The target is Immunity protein 53 from Nonomuraea, or possibly one domain of it: MGKYDQQNEDLHTTLTQAGIAARIDYDGDEHEVTVELPTGRLIFDPTDDGAWRLDIESDYNDGWVARENVLTGIGVEYAAPVVEGLLRWFQARSAAGA

The starting design was a 76-residue minibinder: MKIEDVYDVGDEKFEIEFESDNLTKETVYKIVDLVFEIIMLRREYRKVKDEKEREKIKEKRKEVVEDLEELLEENQ

The site on the target combined a helical face, from Tyr78 to Arg93, with neighbouring strands bearing Ile56, Glu68, Val70 and Leu71. The binder laid its first helix across this surface and set its first strand beside the target's Gly73. All structures and outcomes here came from a prediction model, and real binding may differ. Every swap was made in the binder's best design so far, the parent, and every contact partner named belongs to the target.

The first variant carried Met1Ile, Glu4Tyr, Asp21Asn and Asp33Glu. Met1 had rested on Tyr78 and Asp21 had made a backbone hydrogen bond to it, while Glu4 grazed Thr72 and Asp33 grazed Trp89. Predicted affinity held level, and the parent stayed. Both Tyr78 contacts survived, Tyr4 found no lasting partner, and Glu33 reached Trp89.

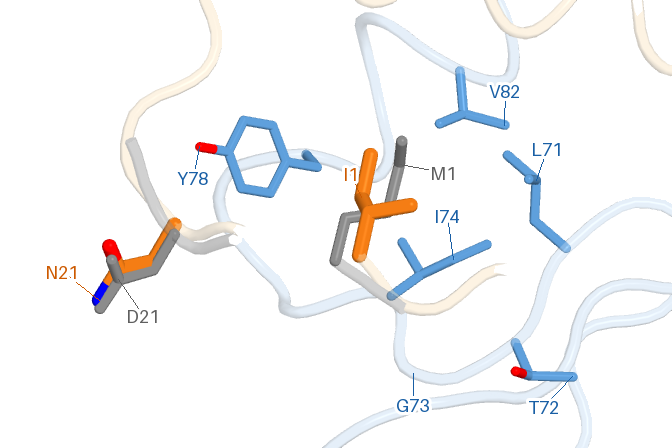
Met1Ile and Asp21Asn near the target's Tyr78, with old side chains in gray, new ones in orange and target residues in blue. Only one of the repeated predictions is pictured each time, with dashes for its possible hydrogen bonds; a bond that most other predictions lack is treated as absent in the text.

Tyr29Asn replaced a ring in the binder's first helix that lay across Pro81, Glu84, Gly85 and Arg88 and hydrogen-bonded to Glu84. Predicted affinity fell. Asparagine only skimmed those residues, probably too small to cover the patch alone.

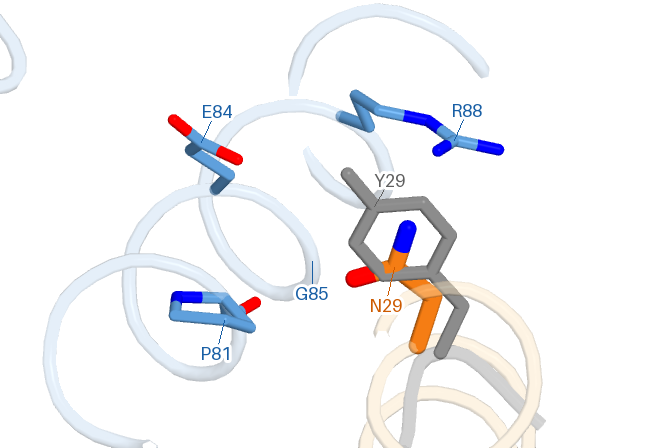
Tyr29Asn beside the target's Pro81, Glu84, Gly85 and Arg88.

Further along that helix, Phe36Met changed a residue nestled among Ile56, Leu86, Trp89 and Phe90. This brought a predicted gain, and the variant became the parent. Methionine kept Leu86 and Trp89, gave up Ile56 and Phe90, and reached Val70. A flexible nonpolar chain may fit this hollow more comfortably than a rigid ring.

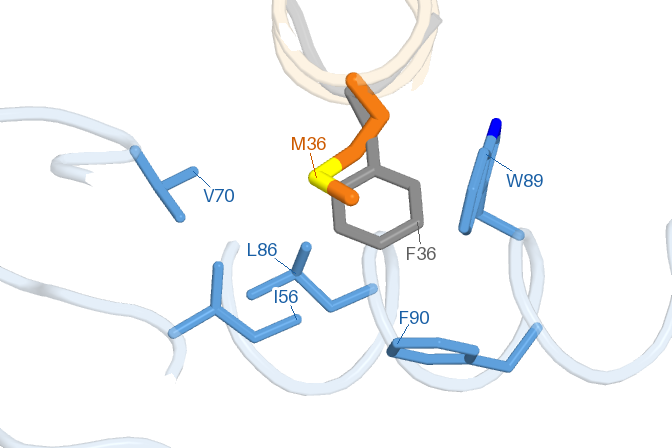
Phe36Met among the target's Ile56, Val70, Leu86, Trp89 and Phe90.

Arg43Lys altered a side chain that hydrogen-bonded to Ser58 and formed a salt bridge with Glu68. The prediction hardly moved, so arginine stayed. Lysine leaned on Tyr60 while the binder's Arg42 took over the bridge, which may have compensated.

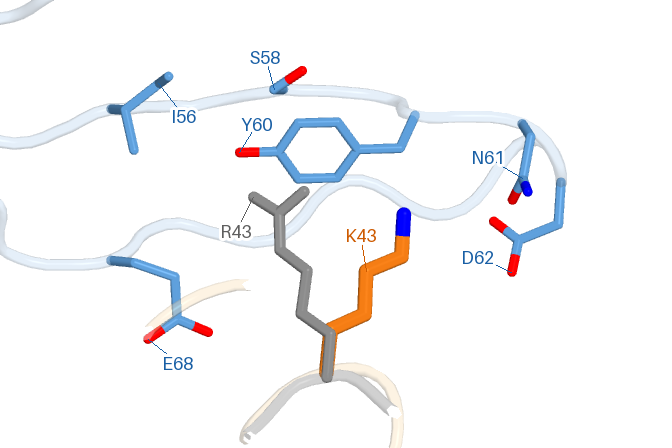
Arg43Lys near the target's Ser58, Tyr60 and Glu68.

Tyr29Asn was then tried beside Met36, again removing the ring from the patch between Pro81 and Arg88. The result was a predicted loss. Asparagine held only Arg88, apparently leaving too much of the helix uncovered.

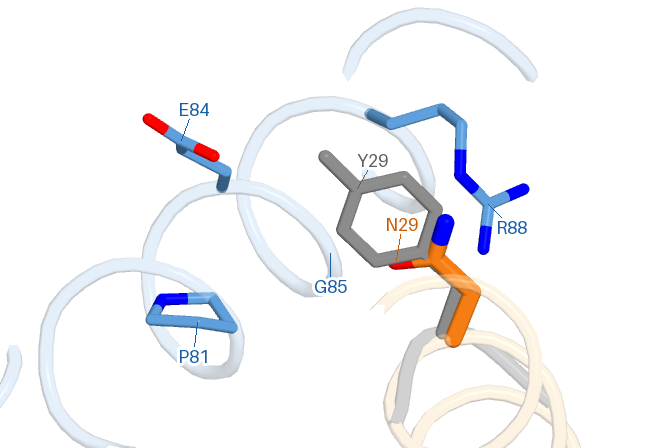
Tyr29Asn with the target's Pro81, Glu84, Gly85 and Arg88.

The next variant combined Lys2Ser, Ile39Leu, Arg42Ser and Arg43Leu. Lys2 had paired with Gly73 backbone to backbone, Ile39 touched Glu68 and Val70, Arg42 brushed Glu68, and Arg43 bonded to Ser58 and Glu68. Predicted affinity was unchanged, as was the parent. Ser2 kept the pairing, Ser42 lost touch, both leucines met Glu68, and Leu43 also met Trp64. The salt bridge seemed replaceable here.

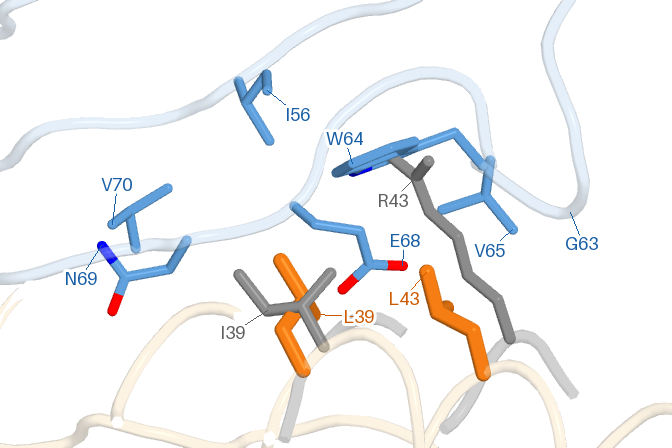
Arg43Leu and Ile39Leu near the target's Trp64, Glu68 and Val70.

Asn22Ser changed a binder loop residue with a backbone hydrogen bond to Tyr78. It made no appreciable difference to the prediction and was set aside. Serine kept the bond, as a backbone contact would allow.

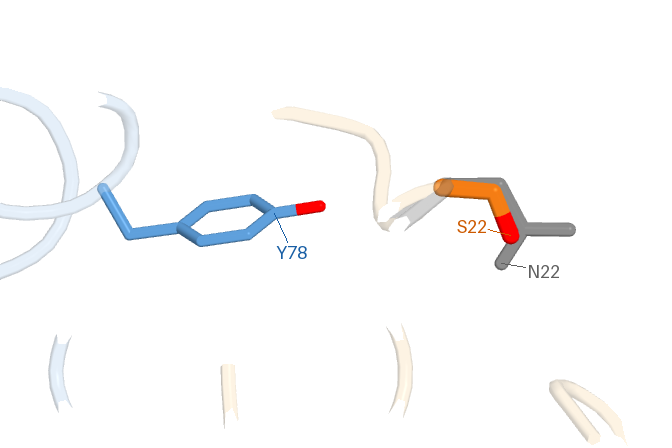
Asn22Ser next to the target's Tyr78.

Tyr29Phe, Met36Phe, Met40Asp and Arg61Met came together. Tyr29 had hydrogen-bonded to Glu84, Met36 sat among Val70, Leu86 and Trp89, Met40 touched Trp89, and Arg61 had no regular partner. Predicted affinity dropped. Phe29 covered the same patch without the hydrogen bond, Phe36 resumed its old contacts, and Asp40 put a charge against Trp89. Undoing the earlier gain at 36 probably contributed, though the swaps cannot be separated.

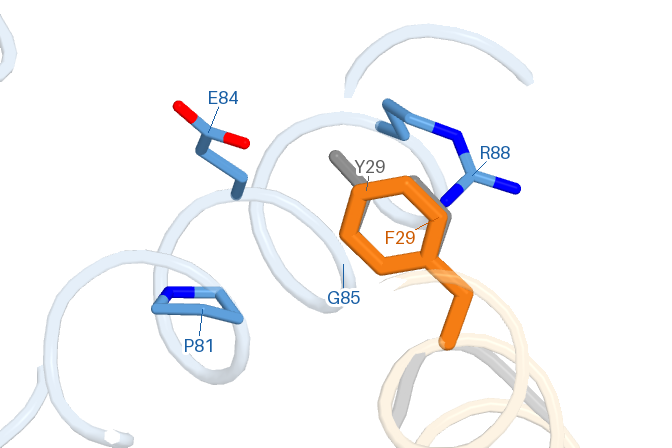
Tyr29Phe over the target's Pro81, Glu84, Gly85 and Arg88.

Another variant joined Asn22Ser, Tyr29Asn, Asp33Met and Glu69Ile. Asn22 had bonded to Tyr78, Tyr29 covered the patch around Gly85, Asp33 just reached Trp89, and the binder's Glu69 made no lasting contact. Predicted affinity rose, and all four swaps entered the parent. Met33 spread over Gly85, Arg88 and Trp89, while Asn29 hydrogen-bonded to Arg88 and the backbone of Pro81. The binder's Glu26 gained a salt bridge with Arg88, and its Glu37 a hydrogen bond to Trp89. Perhaps methionine supplied the cover that asparagine alone had lacked, but it was never tested by itself.

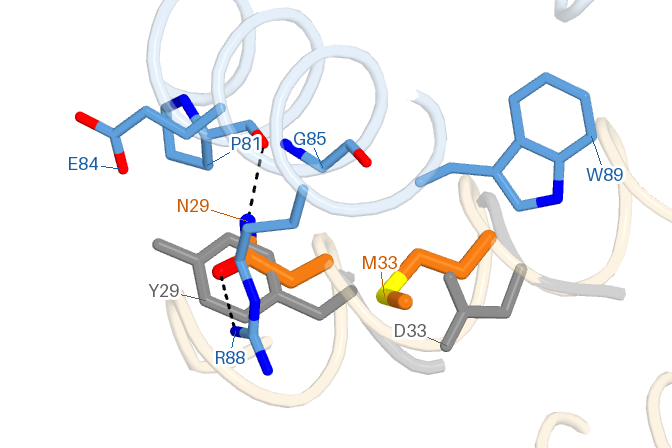
Tyr29Asn and Asp33Met along the target's Pro81, Gly85, Arg88 and Trp89.

Lys25Ile, Met33Gln, Met36Ala and Glu37Asp followed. Lys25 had touched Pro81 and paired with Glu84, while both methionines and Glu37 met Trp89. There was no clear predicted change, and the parent stood. The binder shifted and lost the hydrogen bonds from its residues 21 and 22 to Tyr78. Ala36 kept only Trp89, but Ile25 reached Tyr78, Gln33 bonded to the Gly85 backbone, and Asp37 paired with Arg93, possibly offsetting the losses.

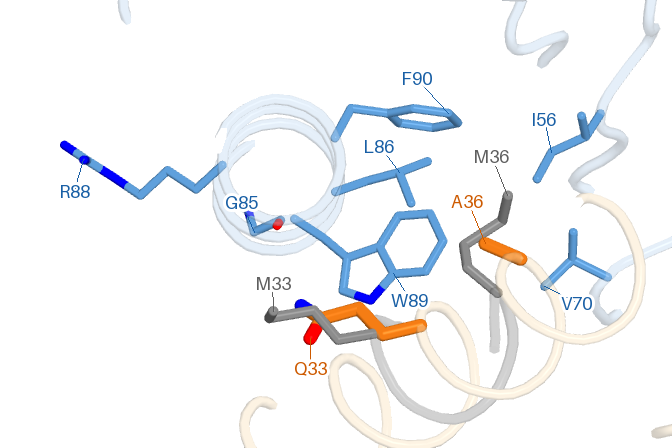
Met36Ala and Met33Gln near the target's Gly85, Leu86 and Trp89.

Asn29Gln lengthened the side chain that bonded to Arg88 and the Pro81 backbone. A predicted loss followed. Glutamine bonded to Glu84 and Arg88 but let go of Pro81, suggesting that the shorter amide had the better reach for that backbone.

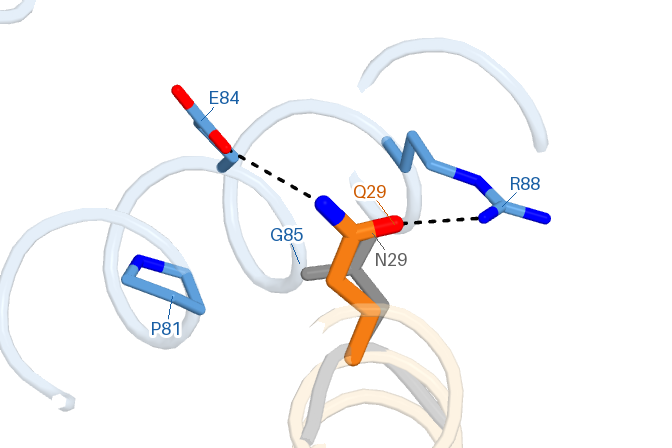
Asn29Gln beside the target's Pro81, Glu84 and Arg88.

Glu73Lys reversed a charge on the binder's second helix, at a position with no regular partner. Predicted affinity stayed about the same, and the swap was dropped. Lysine likewise made no lasting contact.

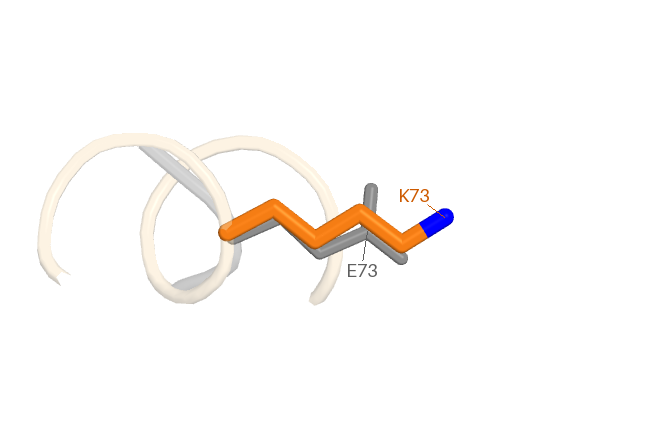
Glu73Lys, with no target residue near enough to be drawn.

Met36Val shortened the side chain lying among Val70, Leu86 and Trp89. Predicted affinity declined. Valine no longer reached Val70, and the binder's Met40 lost Tyr60 and Arg93. Its branched shape, less suited to a helix, may also have mattered, since the smaller alanine had been tolerated alongside other swaps.

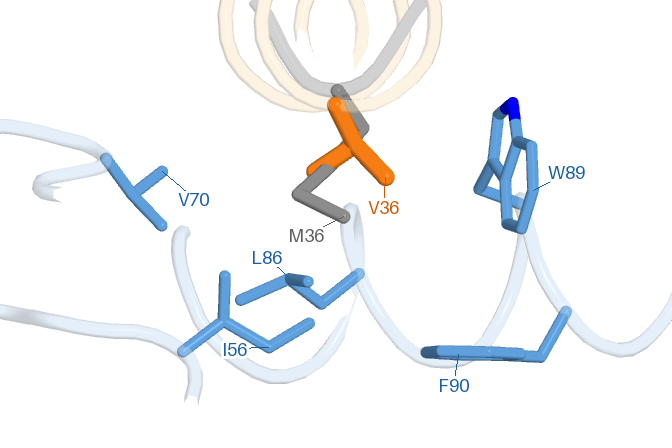
Met36Val among the target's Val70, Leu86 and Trp89.

Val28Thr put a hydroxyl in place of a methyl group on a helix residue tucked against Tyr78, Pro81 and Val82. The model predicted a loss. Threonine slipped off Tyr78, and the binder's Ser22 lost its bond to that residue too. This nonpolar corner probably offered little in return for burying a hydroxyl.

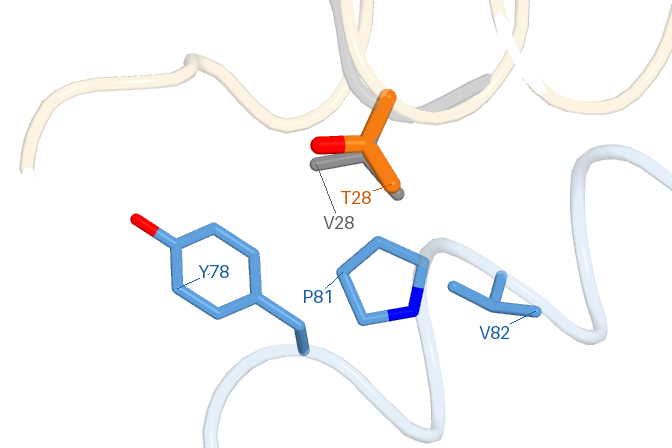
Val28Thr against the target's Tyr78, Pro81 and Val82.

Ser22Asn restored the original residue in the loop whose backbone bonded to Tyr78. Predicted affinity went down. The bond persisted, and the binder's Lys2 switched its pairing from Gly73 to Thr72, which offers no clear explanation. Serine, neutral earlier, evidently mattered in this parent.

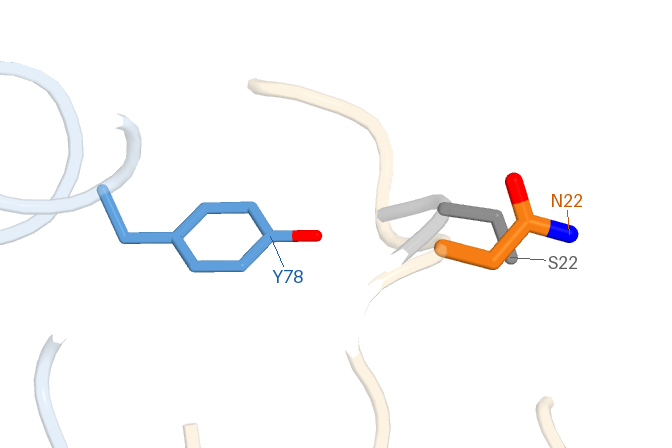
Ser22Asn next to the target's Tyr78.

Ser22Val, Leu23Pro, Arg42Gln and Arg46Gln were made together. Ser22 and Leu23 had made backbone hydrogen bonds to Tyr78, Arg42 paired with Glu68, and Arg46 brushed it. Predicted affinity fell sharply. Both loop bonds vanished, and neither glutamine held the target. Proline has no backbone NH and may have distorted the loop, though the blame cannot be assigned to one swap.

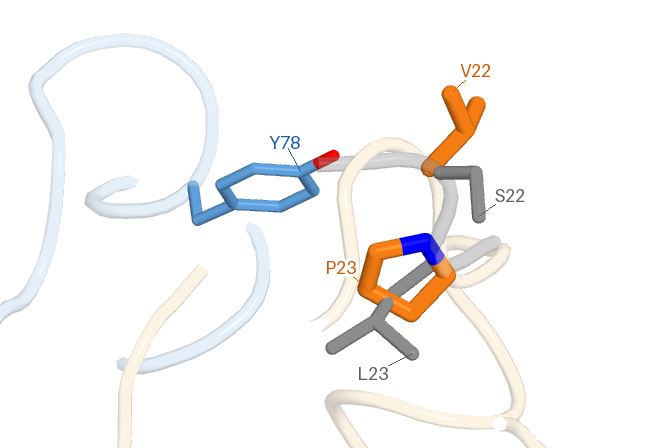
Leu23Pro and Ser22Val beside the target's Tyr78.

A further variant held Asp5Phe, Ser20Asn, Val28Thr and Met33Leu. Asp5 had no regular partner, Ser20 grazed Tyr78, Val28 sat against Tyr78, Pro81 and Val82, and Met33 spanned Gly85, Arg88 and Trp89. The predicted loss was large. Thr28 retained only Tyr78, Leu33 traded Gly85 and Arg88 for Leu86, and binder residues 21 and 22 lost their bonds to Tyr78. Threonine had been unfavourable alone, and the other swaps probably added to the cost.

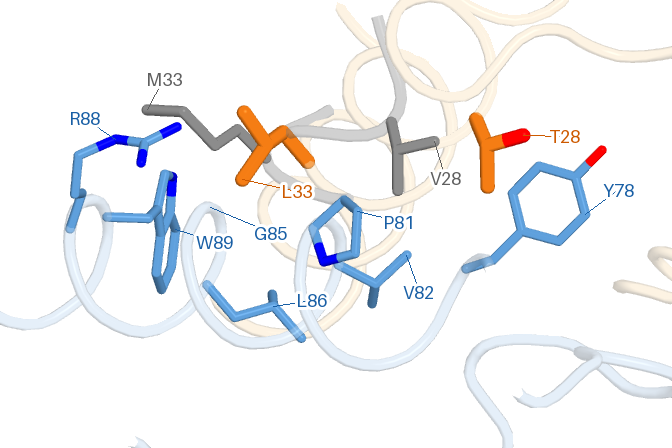
Met33Leu and Val28Thr along the target's Tyr78, Val82, Leu86 and Trp89.

Lys2Glu, Met36Glu, Arg43Asn and Glu44Gln changed residues that had met, respectively, Gly73, the hollow by Leu86, Tyr60 and Glu68, and Arg93. Predicted affinity fell steeply, and the model could no longer place the binder with confidence. With no contacts to read, a charge in the nonpolar hollow is a plausible cause, as is the removal of the salt bridges to Glu68 and Arg93.

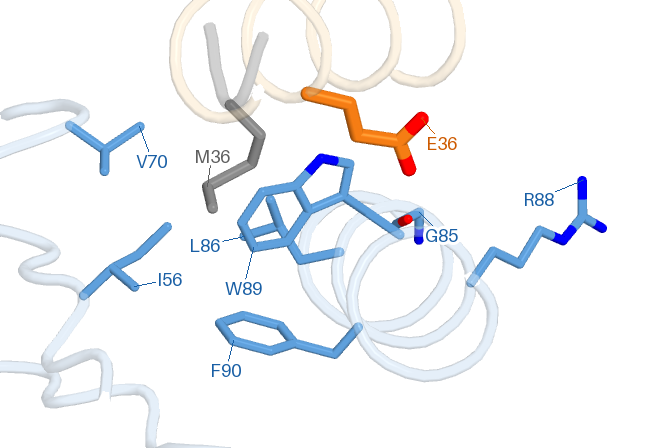
Met36Glu among the target's Val70, Leu86, Trp89 and Phe90.

The best design overall carried Asn22Ser, Tyr29Asn, Asp33Met, Phe36Met and Glu69Ile, with a confidently modelled interface and a predicted affinity far above that of the start: MKIEDVYDVGDEKFEIEFESDSLTKETVNKIVMLVMEIIMLRREYRKVKDEKEREKIKEKRKEVVEDLIELLEENQ

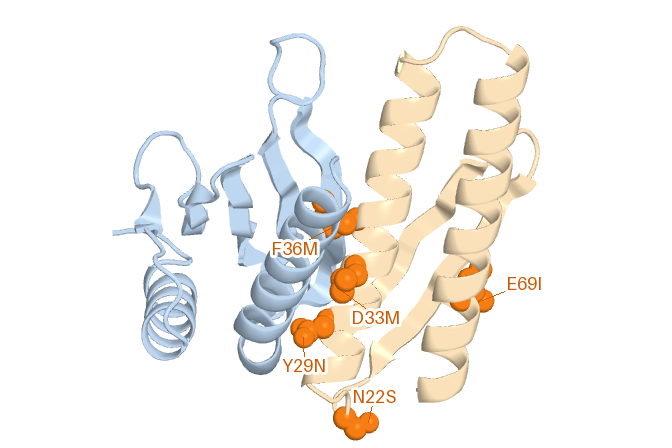
The final complex, with the target in pale blue, the binder in pale orange and the changed side chains as orange spheres.

For this target, the predictions favour a nonpolar stripe along the binder's first helix: valine at 28 against Tyr78, Pro81 and Val82, and flexible methionine at 36 among Val70, Leu86 and Trp89. Val32 and Val35 belonged to that stripe but were never varied. Position 29 did best as asparagine, bonding to Pro81 and Arg88, in a design that also had Met33 reaching Trp89 and Ser22 in the loop. Without its companion swaps, it was worse than tyrosine.

The predictions also favour keeping the backbone of binder residues 21 to 23 against Tyr78, while the salt bridges to Glu68 at the far end looked more adaptable. They argue against threonine at 28, glutamine at 29, valine at 36 and, beside Asn29 and Met33, asparagine at 22. Proline at 23 and a negative charge at 36 are also suspect, though each was seen only among other swaps.